Supplementary Note: Sequential mutants of a nanobody against colicin immunity protein

The target is colicin immunity protein from Pseudomonadota (possibly one domain of it): MLEEIKEKIIKNSFVDEIRTNMAFNEDAYMGLISSLGELSNILKGSDFVDKELALYLYTIPQMIRNAYVSFDGKENNPEIEFRLEDAWIELDALVIDCLS

The starting nanobody, numbered sequentially along the chain, is: QVQLVESGGALVQPGGSLRLSCAASGFTISNYSVRWYRQAPGKEREWVAGMFATTGRTSYEDSVKGRFTISRDDARNTVYLQMNSLKPEDTAVYYCNVYPRGFYWGQGTQVTVSS

Computed backbone of the complex, before any changes:
């Protein structure tokens, strides 16, 4: 259960596609959101998260925020800039849910 | 439970003005970026304007800059698109869009600019 969800999060391509191609893959994004929601339910009541998973949970919203900030003052693709803000807000909230 | 309702579309003459509304229910609209899109017959839906959630900064597609203004009324949970100096090229169905845990669109409101 936990190991399966952890592997889904680690192997999810959403962040990598943003980082390498600045491509917002909606299917990968929905998969990541779903996996983080499942993770939050599995971790409910637990005081422990392994360090590898904790690193990914820290990194995911940070990388999306960094991509969003890289558009600041550049008006050549406002649609992806808005989507990156959407994703940052939602991923940050989901990671907090996982660690609360 | 999340719902967006666009309204205010009408038939207007070139040079006229119109104010569109996007009323939200089931969530607080000011917590999310709001975007306006439009779709003319036989064309793909295109982005028109938006307001960022974190800063309140607004951004506009080049052909509407200076003519369209996006604003928000938090007390009414509503976003507006003020459209001035309307042209026949602005004829389209207008949609608002937000993303509180998924894609949400309204039903659209028709704007027709014609003599």
């Amino acid at each position: 259960m936990l190991e399966e969800i952890k592997e889904k999060i680690i192997k999810n391509s959403f962040v990598d596609e943003i980082r390498t191609n600045m491509a917002f893959n909606e299917d990968a994004y929905m998969g990541l959101i779903s996996s983080l929601g499942e993770l939050s339910n599995i971790l409910k009541g637990s005081d422990f998260v392994d360090k590898e998973l904790a690193l990914y949970l820290y990194t995911i919203p940070q990388m999306i925020r960094n991509a969003y900030v890289s558009f600041d003052g550049k008006e050549n693709n406002p649609e992806i800039e808005f989507r990156l803000e959407d994703a940052w807000i939602e991923l940050d909230a989901l990671v907090i849910d996982c660690l609360s | 439970q999340v719902q967006l309702v666009e309204s205010g579309g009408a038939l207007v003459q070139p040079g006229g003005s119109l104010r569109l509304s996007c009323a939200a229910s089931g969530f607080t609209i000011s917590n999310y970026s709001v975007r306006w899109y439009r779709q003319a017959p036989g064309k793909e839906r295109e982005w028109v304007a938006g307001m960022f959630a974190t800063t309140g900064r607004t951004s506009y597609e080049d052909s509407v800059k200076g003519r369209f203004t996006i604003s928000r009324d938090d007390a009414r949970n509503t976003v507006y698109l003020q459209m001035n100096s309307l042209k026949p090229e602005d004829t389209a169905v207008y949609y608002c869009n937000v993303y509180p845990r998924g894609f949400y669109w309204g039903q659209g409101t028709q704007v027709t600019v014609s003599s």

All structures and outcomes here are computed: each effect is a structure prediction model's judgement of the interface, and no experiment has tested it.

Mutant 1. The first mutant carries I29V and S33P in CDR1 and F52L in CDR2. It is predicted to bind better than the starting sequence. Ser33 packs on the target's Phe82 and hydrogen-bonds to Glu85; Pro33 gives up that hydrogen bond but packs on Phe82, Glu85 and Asp86. Leu52 keeps the contacts of Phe52, with Tyr68, Glu81, Phe82 and Glu85. Residue 29 has no steady contact in either form, and a salt bridge from the binder's Arg101 to the target's Asp97 disappears. The broader nonpolar packing of Pro33 may help, but the three swaps are not separated. All three enter the parent sequence.

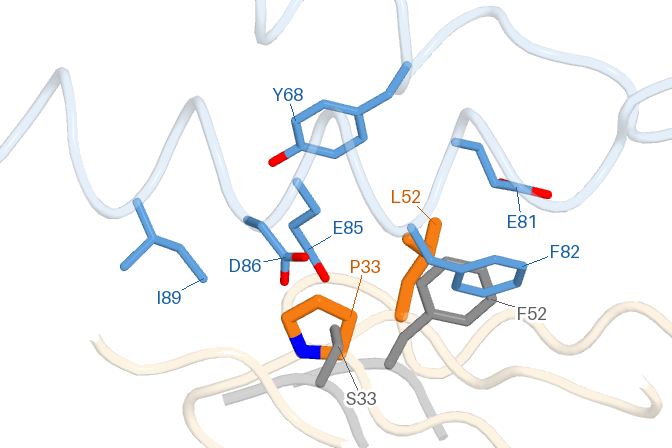
S33P and F52L near target residues Phe82, Glu85 and Asp86, with the old side chains in gray, the new ones in orange and the target's residues in blue. Dashes in these pictures mark polar contacts in a single prediction; the description keeps to bonds found in a majority of the models.

Mutant 2. Two CDR2 swaps, G50V and L52Y, are made together. The pair is predicted to be very harmful. In the parent sequence Gly50 only grazes the target's Phe82, while Leu52 packs on Tyr68, Glu81, Phe82 and Glu85. With both swaps the model no longer places the binder with confidence, so no new contacts can be read. Both new side chains are larger, and crowding near Phe82 is a plausible cause, though either swap could be responsible.

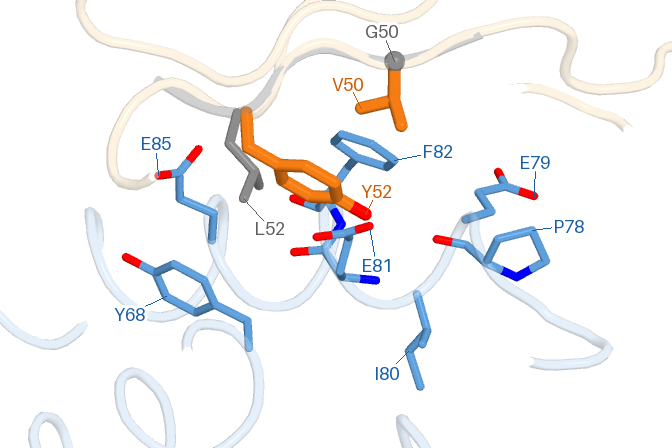
G50V and L52Y laid onto the parent's pose, near target residues Tyr68, Phe82 and Glu85.

Mutant 3. R35Q in CDR1 is combined with M51Y in CDR2. This mutant is predicted to bind far worse. Arg35 packs on the target's Phe82 and forms a salt bridge with Asp86; Met51 has only marginal contact with Phe82. Glutamine has no charge, so it cannot keep the salt bridge, which probably contributes to the loss. The predicted complex is too uncertain to show what Tyr51 does.

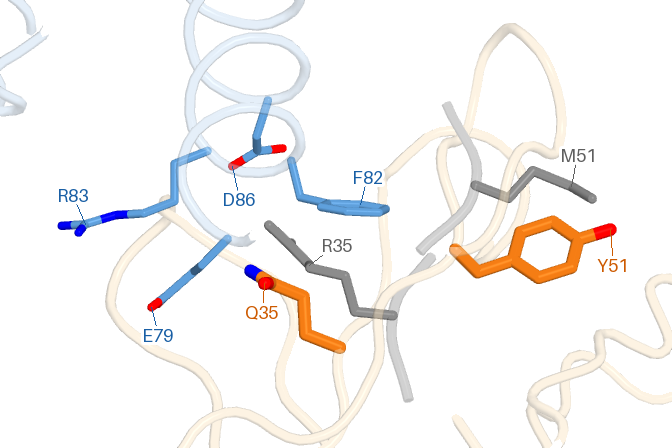
R35Q and M51Y near target residues Phe82, Arg83 and Asp86.

Mutant 4. Here R35W (CDR1), T54Y (CDR2) and Y99K (CDR3) come together. The model expects far weaker binding, without a reliable placement on the target. Three sets of parent contacts are at stake: the salt bridge of Arg35 with Asp86, the hydrogen bonds of Thr54 to Glu85 through both backbone and side chain, and the packing of Tyr99 on Arg83 and Asp86. Tryptophan, like glutamine, lacks the positive charge that faces Asp86. That may matter again, but the other two swaps are equally open to blame.

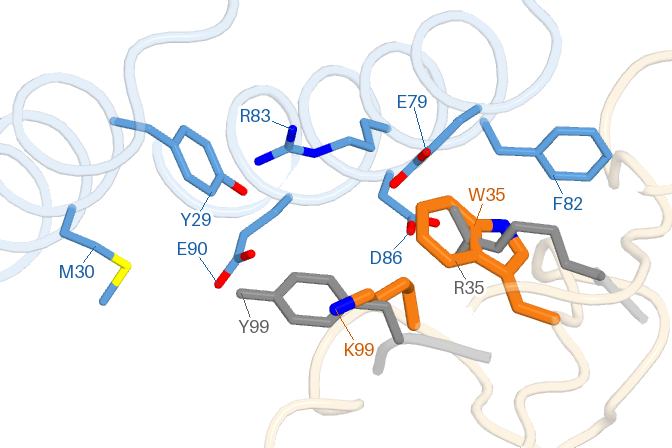
R35W and Y99K near target residues Phe82, Arg83, Asp86 and Glu90.

Mutant 5. P33I in CDR1 is paired with Y99F in CDR3. The combination is predicted to be very harmful. Pro33 packs on the target's Phe82, Glu85 and Asp86, and Tyr99 on Arg83 and Asp86; neither set of contacts survives in a pose the model trusts. Isoleucine is nonpolar like proline but bulkier, so a tight fit at position 33 is one possible reason. The pair alone cannot say which swap matters more.

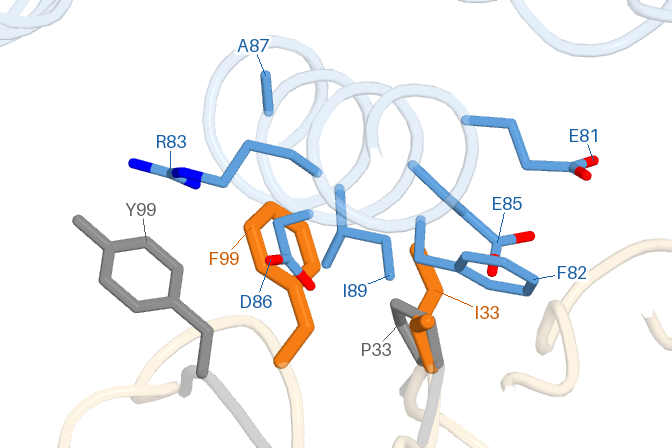
P33I and Y99F laid onto the parent's pose, near target residues Phe82, Arg83, Glu85 and Asp86.

Mutant 6. This mutant has M51I and L52P in CDR2 and Y99M in CDR3. It is predicted to bind far worse than the parent sequence. Met51 contributes little, but Leu52 packs across Tyr68, Glu81, Phe82 and Glu85, and Tyr99 packs on Arg83 and Asp86. Methionine has neither the aromatic ring nor the hydroxyl of tyrosine, which may weaken the CDR3 contact. With three swaps and no dependable pose, the damage cannot be assigned.

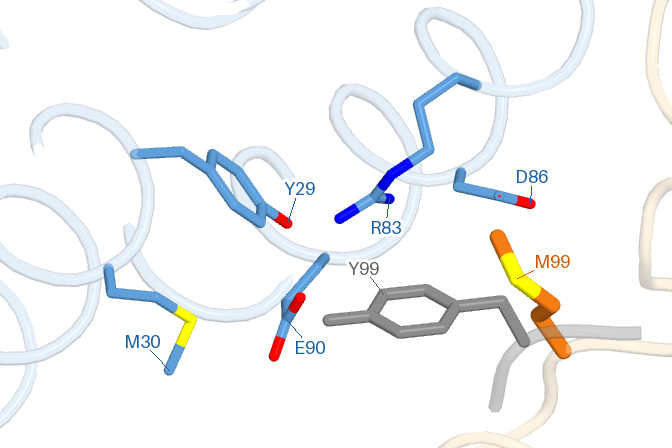
Y99M laid onto the parent's pose, near target residues Arg83, Asp86 and Glu90.

Mutant 7. G50A in CDR2 and F103M in CDR3 are tested as a pair. The model predicts a very harmful effect. Gly50 lies at the edge of the contact with Phe82, and Phe103 packs on the target's Arg83. Replacing phenylalanine with methionine removes an aromatic ring beside that arginine, a possible reason for the loss. Alanine is only slightly larger than glycine, yet its share is unknown, because the binder's position becomes unclear.

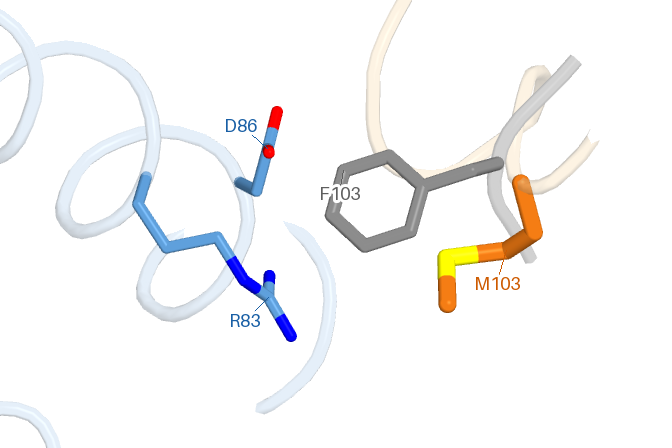
F103M laid onto the parent's pose, near target residues Arg83 and Asp86.

Mutant 8. N31T in CDR1 joins G50W and L52Y in CDR2. Predicted binding is far worse. Asn31 makes only slight contact with the target's Ile89 and Gly50 only slight contact with Phe82, whereas Leu52 is well packed on Tyr68, Glu81, Phe82 and Glu85. Tryptophan is the largest side chain, and in place of glycine it probably crowds the surface around Phe82. L52Y recurs from mutant 2, again in company, so its own effect stays unresolved.

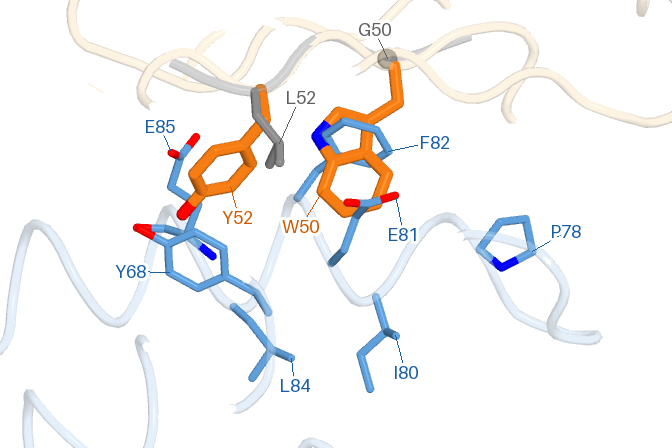
G50W and L52Y laid onto the parent's pose, near target residues Tyr68, Phe82 and Glu85.

Mutant 9. P33Y (CDR1) is made with L52F (CDR2). Together they are predicted to be very harmful, and the model loses its confident arrangement of the two proteins. Phe52 is the residue of the starting sequence, where it packs on the same four target residues as Leu52. Suspicion therefore leans towards Tyr33, much bulkier than the proline that packs on Phe82, Glu85 and Asp86, although no single swap tests this.

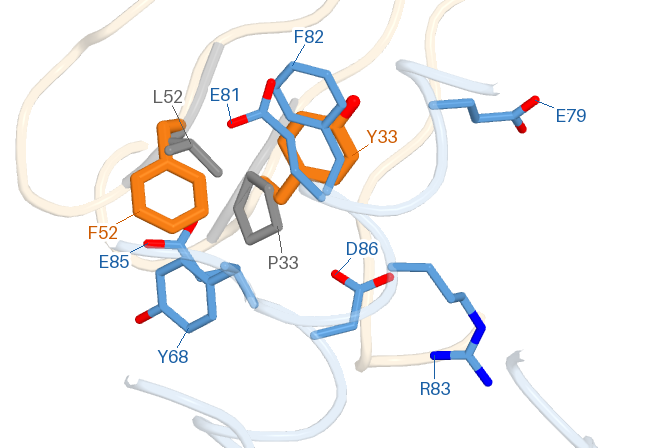
P33Y and L52F laid onto the parent's pose, near target residues Tyr68, Phe82, Glu85 and Asp86.

Mutant 10. L52Q and A53Y alter CDR2 while Y99Q alters CDR3. The result is predicted to bind far worse. Leu52 packs on Phe82 and its neighbors, Ala53 hydrogen-bonds to Glu85 through its backbone, and Tyr99 packs on Arg83 and Asp86. Glutamine at 52 puts a polar group where a nonpolar one meets Phe82, which is a likely handicap. The large Tyr53 and the loss of the Tyr99 ring may be as important.

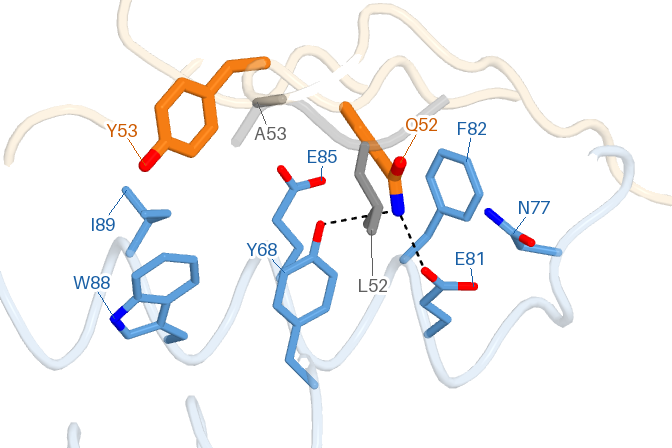
L52Q and A53Y near target residues Tyr68, Phe82 and Glu85.

Mutant 11. The swaps are Y32I in CDR1 and T54L in CDR2. They are predicted to be very harmful together. Tyr32 packs on the target's Ile89; Thr54 packs on Glu85 and hydrogen-bonds to it through both its backbone and its side chain. Leucine's side chain cannot hydrogen-bond, so part of the hold on Glu85 is probably lost. Ile32 remains nonpolar but is not aromatic, and its effect cannot be told apart.

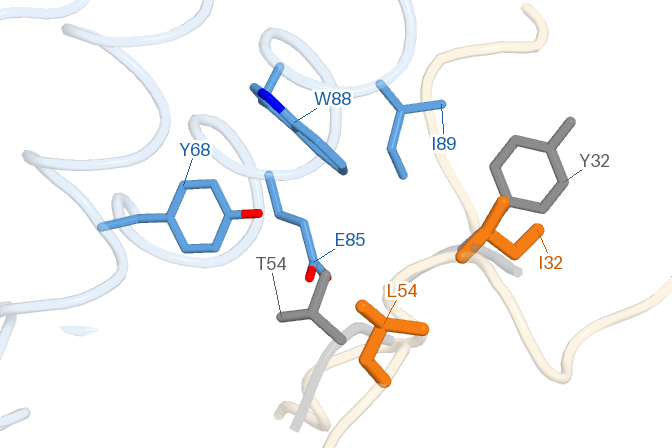
Y32I and T54L laid onto the parent's pose, near target residues Glu85 and Ile89.

Mutant 12. P33N, in CDR1, is a single swap. It is predicted to bind far worse, and here the effect belongs to one residue. Pro33 packs on Phe82, Glu85 and Asp86, and with asparagine the model finds no convincing pose. Polarity alone is a poor explanation, since the starting sequence carries polar Ser33. Asparagine is larger than either serine or proline, so limited room is the more consistent inference.

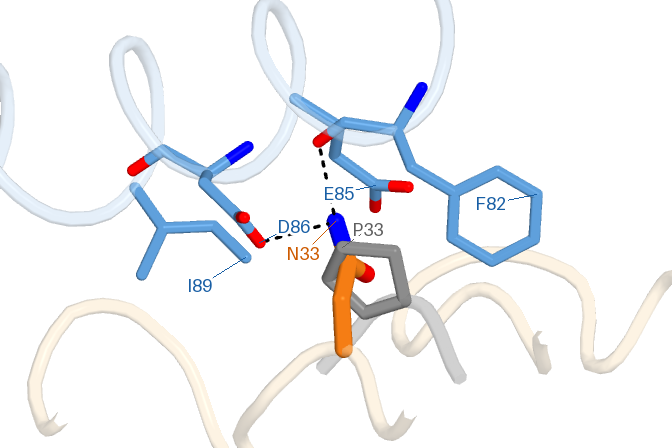
P33N near target residues Phe82, Glu85 and Asp86.

Mutant 13. Y99F, in CDR3, is also tested alone. It is predicted to bind worse, though without the collapse seen in mutant 5, where it accompanies P33I. The interface stays readable: Tyr99 packs on the target's Arg83 and Asp86, while Phe99 keeps only Asp86. The swap removes just a hydroxyl, so that polar group probably suits these charged surroundings. The comparison also suggests that P33I adds to the harm in mutant 5.

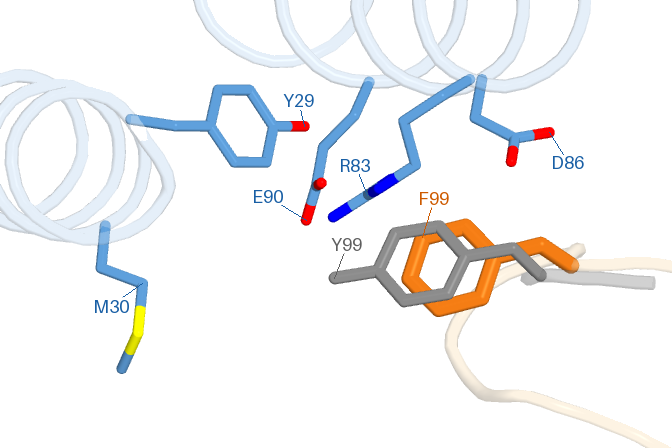
Y99F near target residues Arg83, Asp86 and Glu90.

Mutant 14. Y32D in CDR1 is combined with Y99P in CDR3. The model rates the pair as very harmful. Tyr32 packs on the target's Ile89, and Tyr99 on Arg83 and Asp86; no trustworthy contacts replace them. Aspartate brings a negative charge to a surface that already holds Glu85, Asp86 and Glu90, so repulsion is a reasonable suspicion. Proline also removes the ring at 99, and the two effects are not separated.

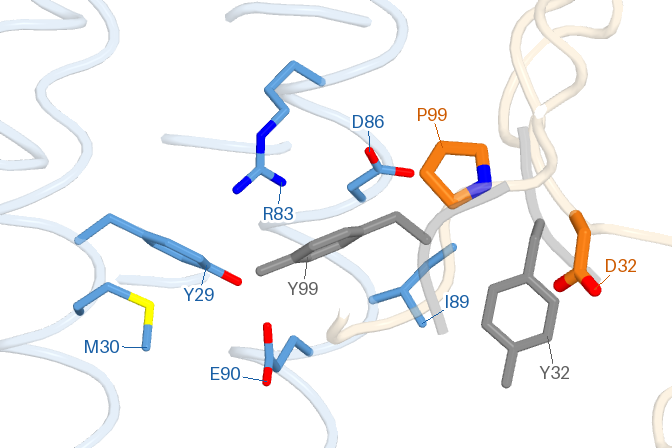
Y32D and Y99P laid onto the parent's pose, near target residues Arg83, Asp86, Ile89 and Glu90.

Mutant 15. Two neighboring CDR2 swaps, L52F and A53S, are made. Together they are predicted to be helpful, and both enter the parent sequence. Phe52 packs on the same residues as Leu52 (Tyr68, Glu81, Phe82 and Glu85), and Ser53 keeps the backbone hydrogen bond to Glu85. Elsewhere, Tyr99 gains packing and a hydrogen bond with the target's Glu90, while the binder's Tyr37 loses packing on Glu79. The new contacts at Tyr99 may account for the gain, but how much each swap contributes is unknown.

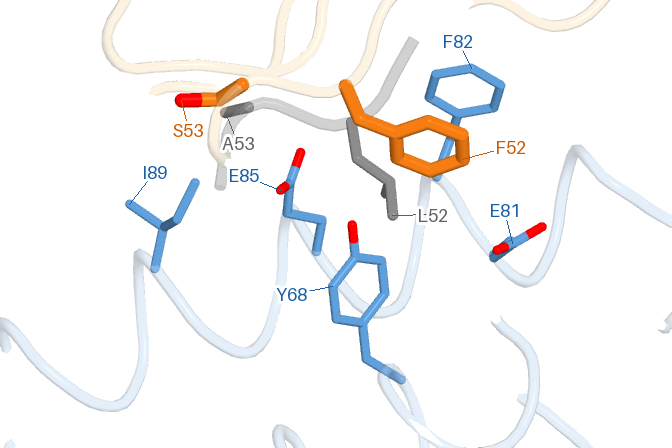
L52F and A53S near target residues Tyr68, Glu81, Phe82 and Glu85.

Mutant 16. P100V is a single swap in CDR3. It is predicted to bind better, and Val100 joins the parent sequence. Neither proline nor valine has a steady contact with the target, so any benefit is indirect. Ser53 gains a side-chain hydrogen bond to Glu85, but Pro33 stops packing on Asp86, Tyr99 stops packing on Tyr29, and Arg35 now lies near the like-charged Arg83. These mixed changes do not clearly explain the improvement.

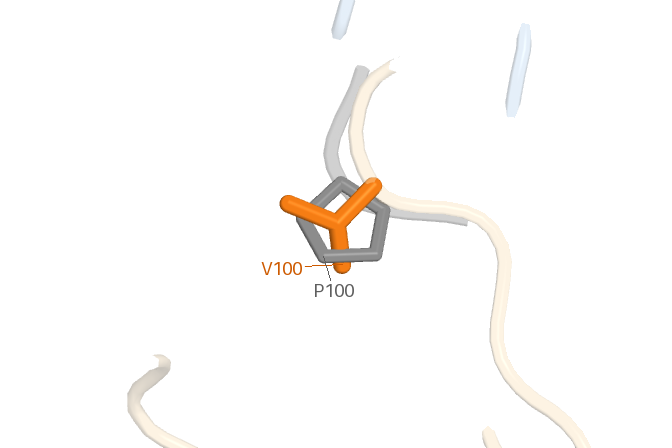
P100V in CDR3, with no target residue close enough to be drawn.

Mutant 17. P33M (CDR1), S59H (CDR2) and R101K (CDR3) are combined. This mutant is predicted to bind far worse, with no dependable placement. Pro33 packs on Phe82 and Glu85, Ser59 packs on Phe82, and Arg101 is only marginally near Glu90. R101K preserves the positive charge, whereas methionine and histidine are both larger than the residues they replace. Crowding around Phe82 is therefore a plausible reason, without proof of which swap causes it.

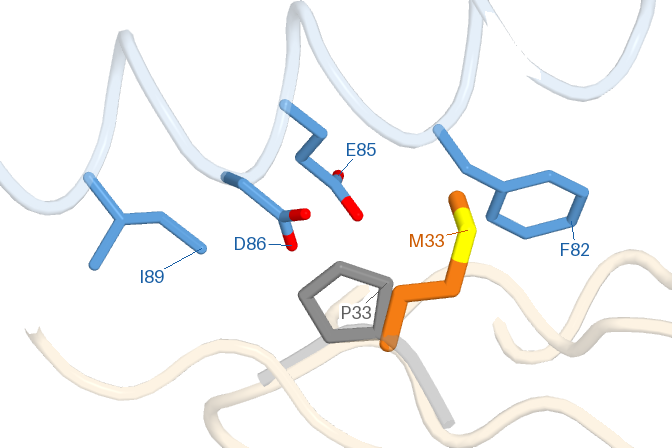
P33M laid onto the parent's pose, near target residues Phe82, Glu85 and Asp86.

The best design overall is mutant 16, predicted to bind far better than the starting sequence. It differs from the start by I29V, S33P, A53S and P100V, with Phe52 restored: QVQLVESGGALVQPGGSLRLSCAASGFTVSNYPVRWYRQAPGKEREWVAGMFSTTGRTSYEDSVKGRFTISRDDARNTVYLQMNSLKPEDTAVYYCNVYVRGFYWGQGTQVTVSS

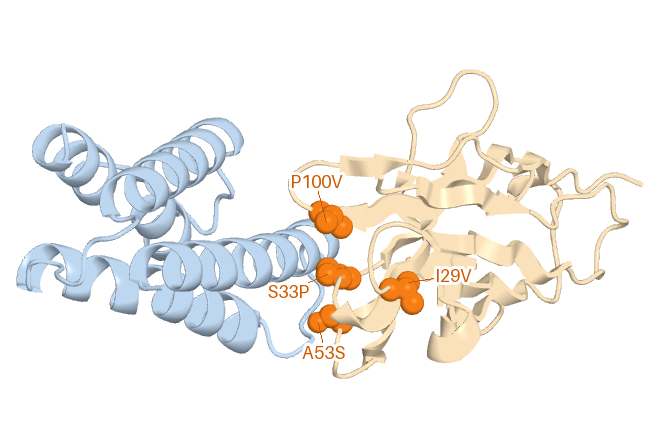
The whole final complex, with the target in pale blue, the binder in pale orange and the side chains that differ from the start as orange spheres.

What this target wants from a binder, as far as the predictions favor anything, is a compact nonpolar center ringed by polar and positive groups. The center is the target's Phe82, met by Pro33, Phe52, Trp47 and Ser59. Position 33 favors a small residue: proline is best supported, asparagine alone is very harmful, and the larger isoleucine, tyrosine and methionine fail in company. Position 52 accepts phenylalanine or leucine, while tyrosine, proline and glutamine appear only in failed combinations. Gly50 is best left alone, since every larger replacement fails, though never tested singly.

Around Phe82 the target is rich in acids. Arg35 pairs with Asp86, Arg57 with Glu81 and Lys65 with Glu75; only Arg35 is tested, and both uncharged replacements fail alongside other swaps. Ser53 and Thr54 suit Glu85 by hydrogen bonding. Tyr99 deserves to stay a tyrosine, because even the loss of its hydroxyl is predicted to be harmful. Tyr32 against Ile89 and Phe103 against Arg83 also look worth keeping, on less certain evidence. The predictions advise against bulk near Phe82, added negative charge by the acids, and changing several contact residues at once.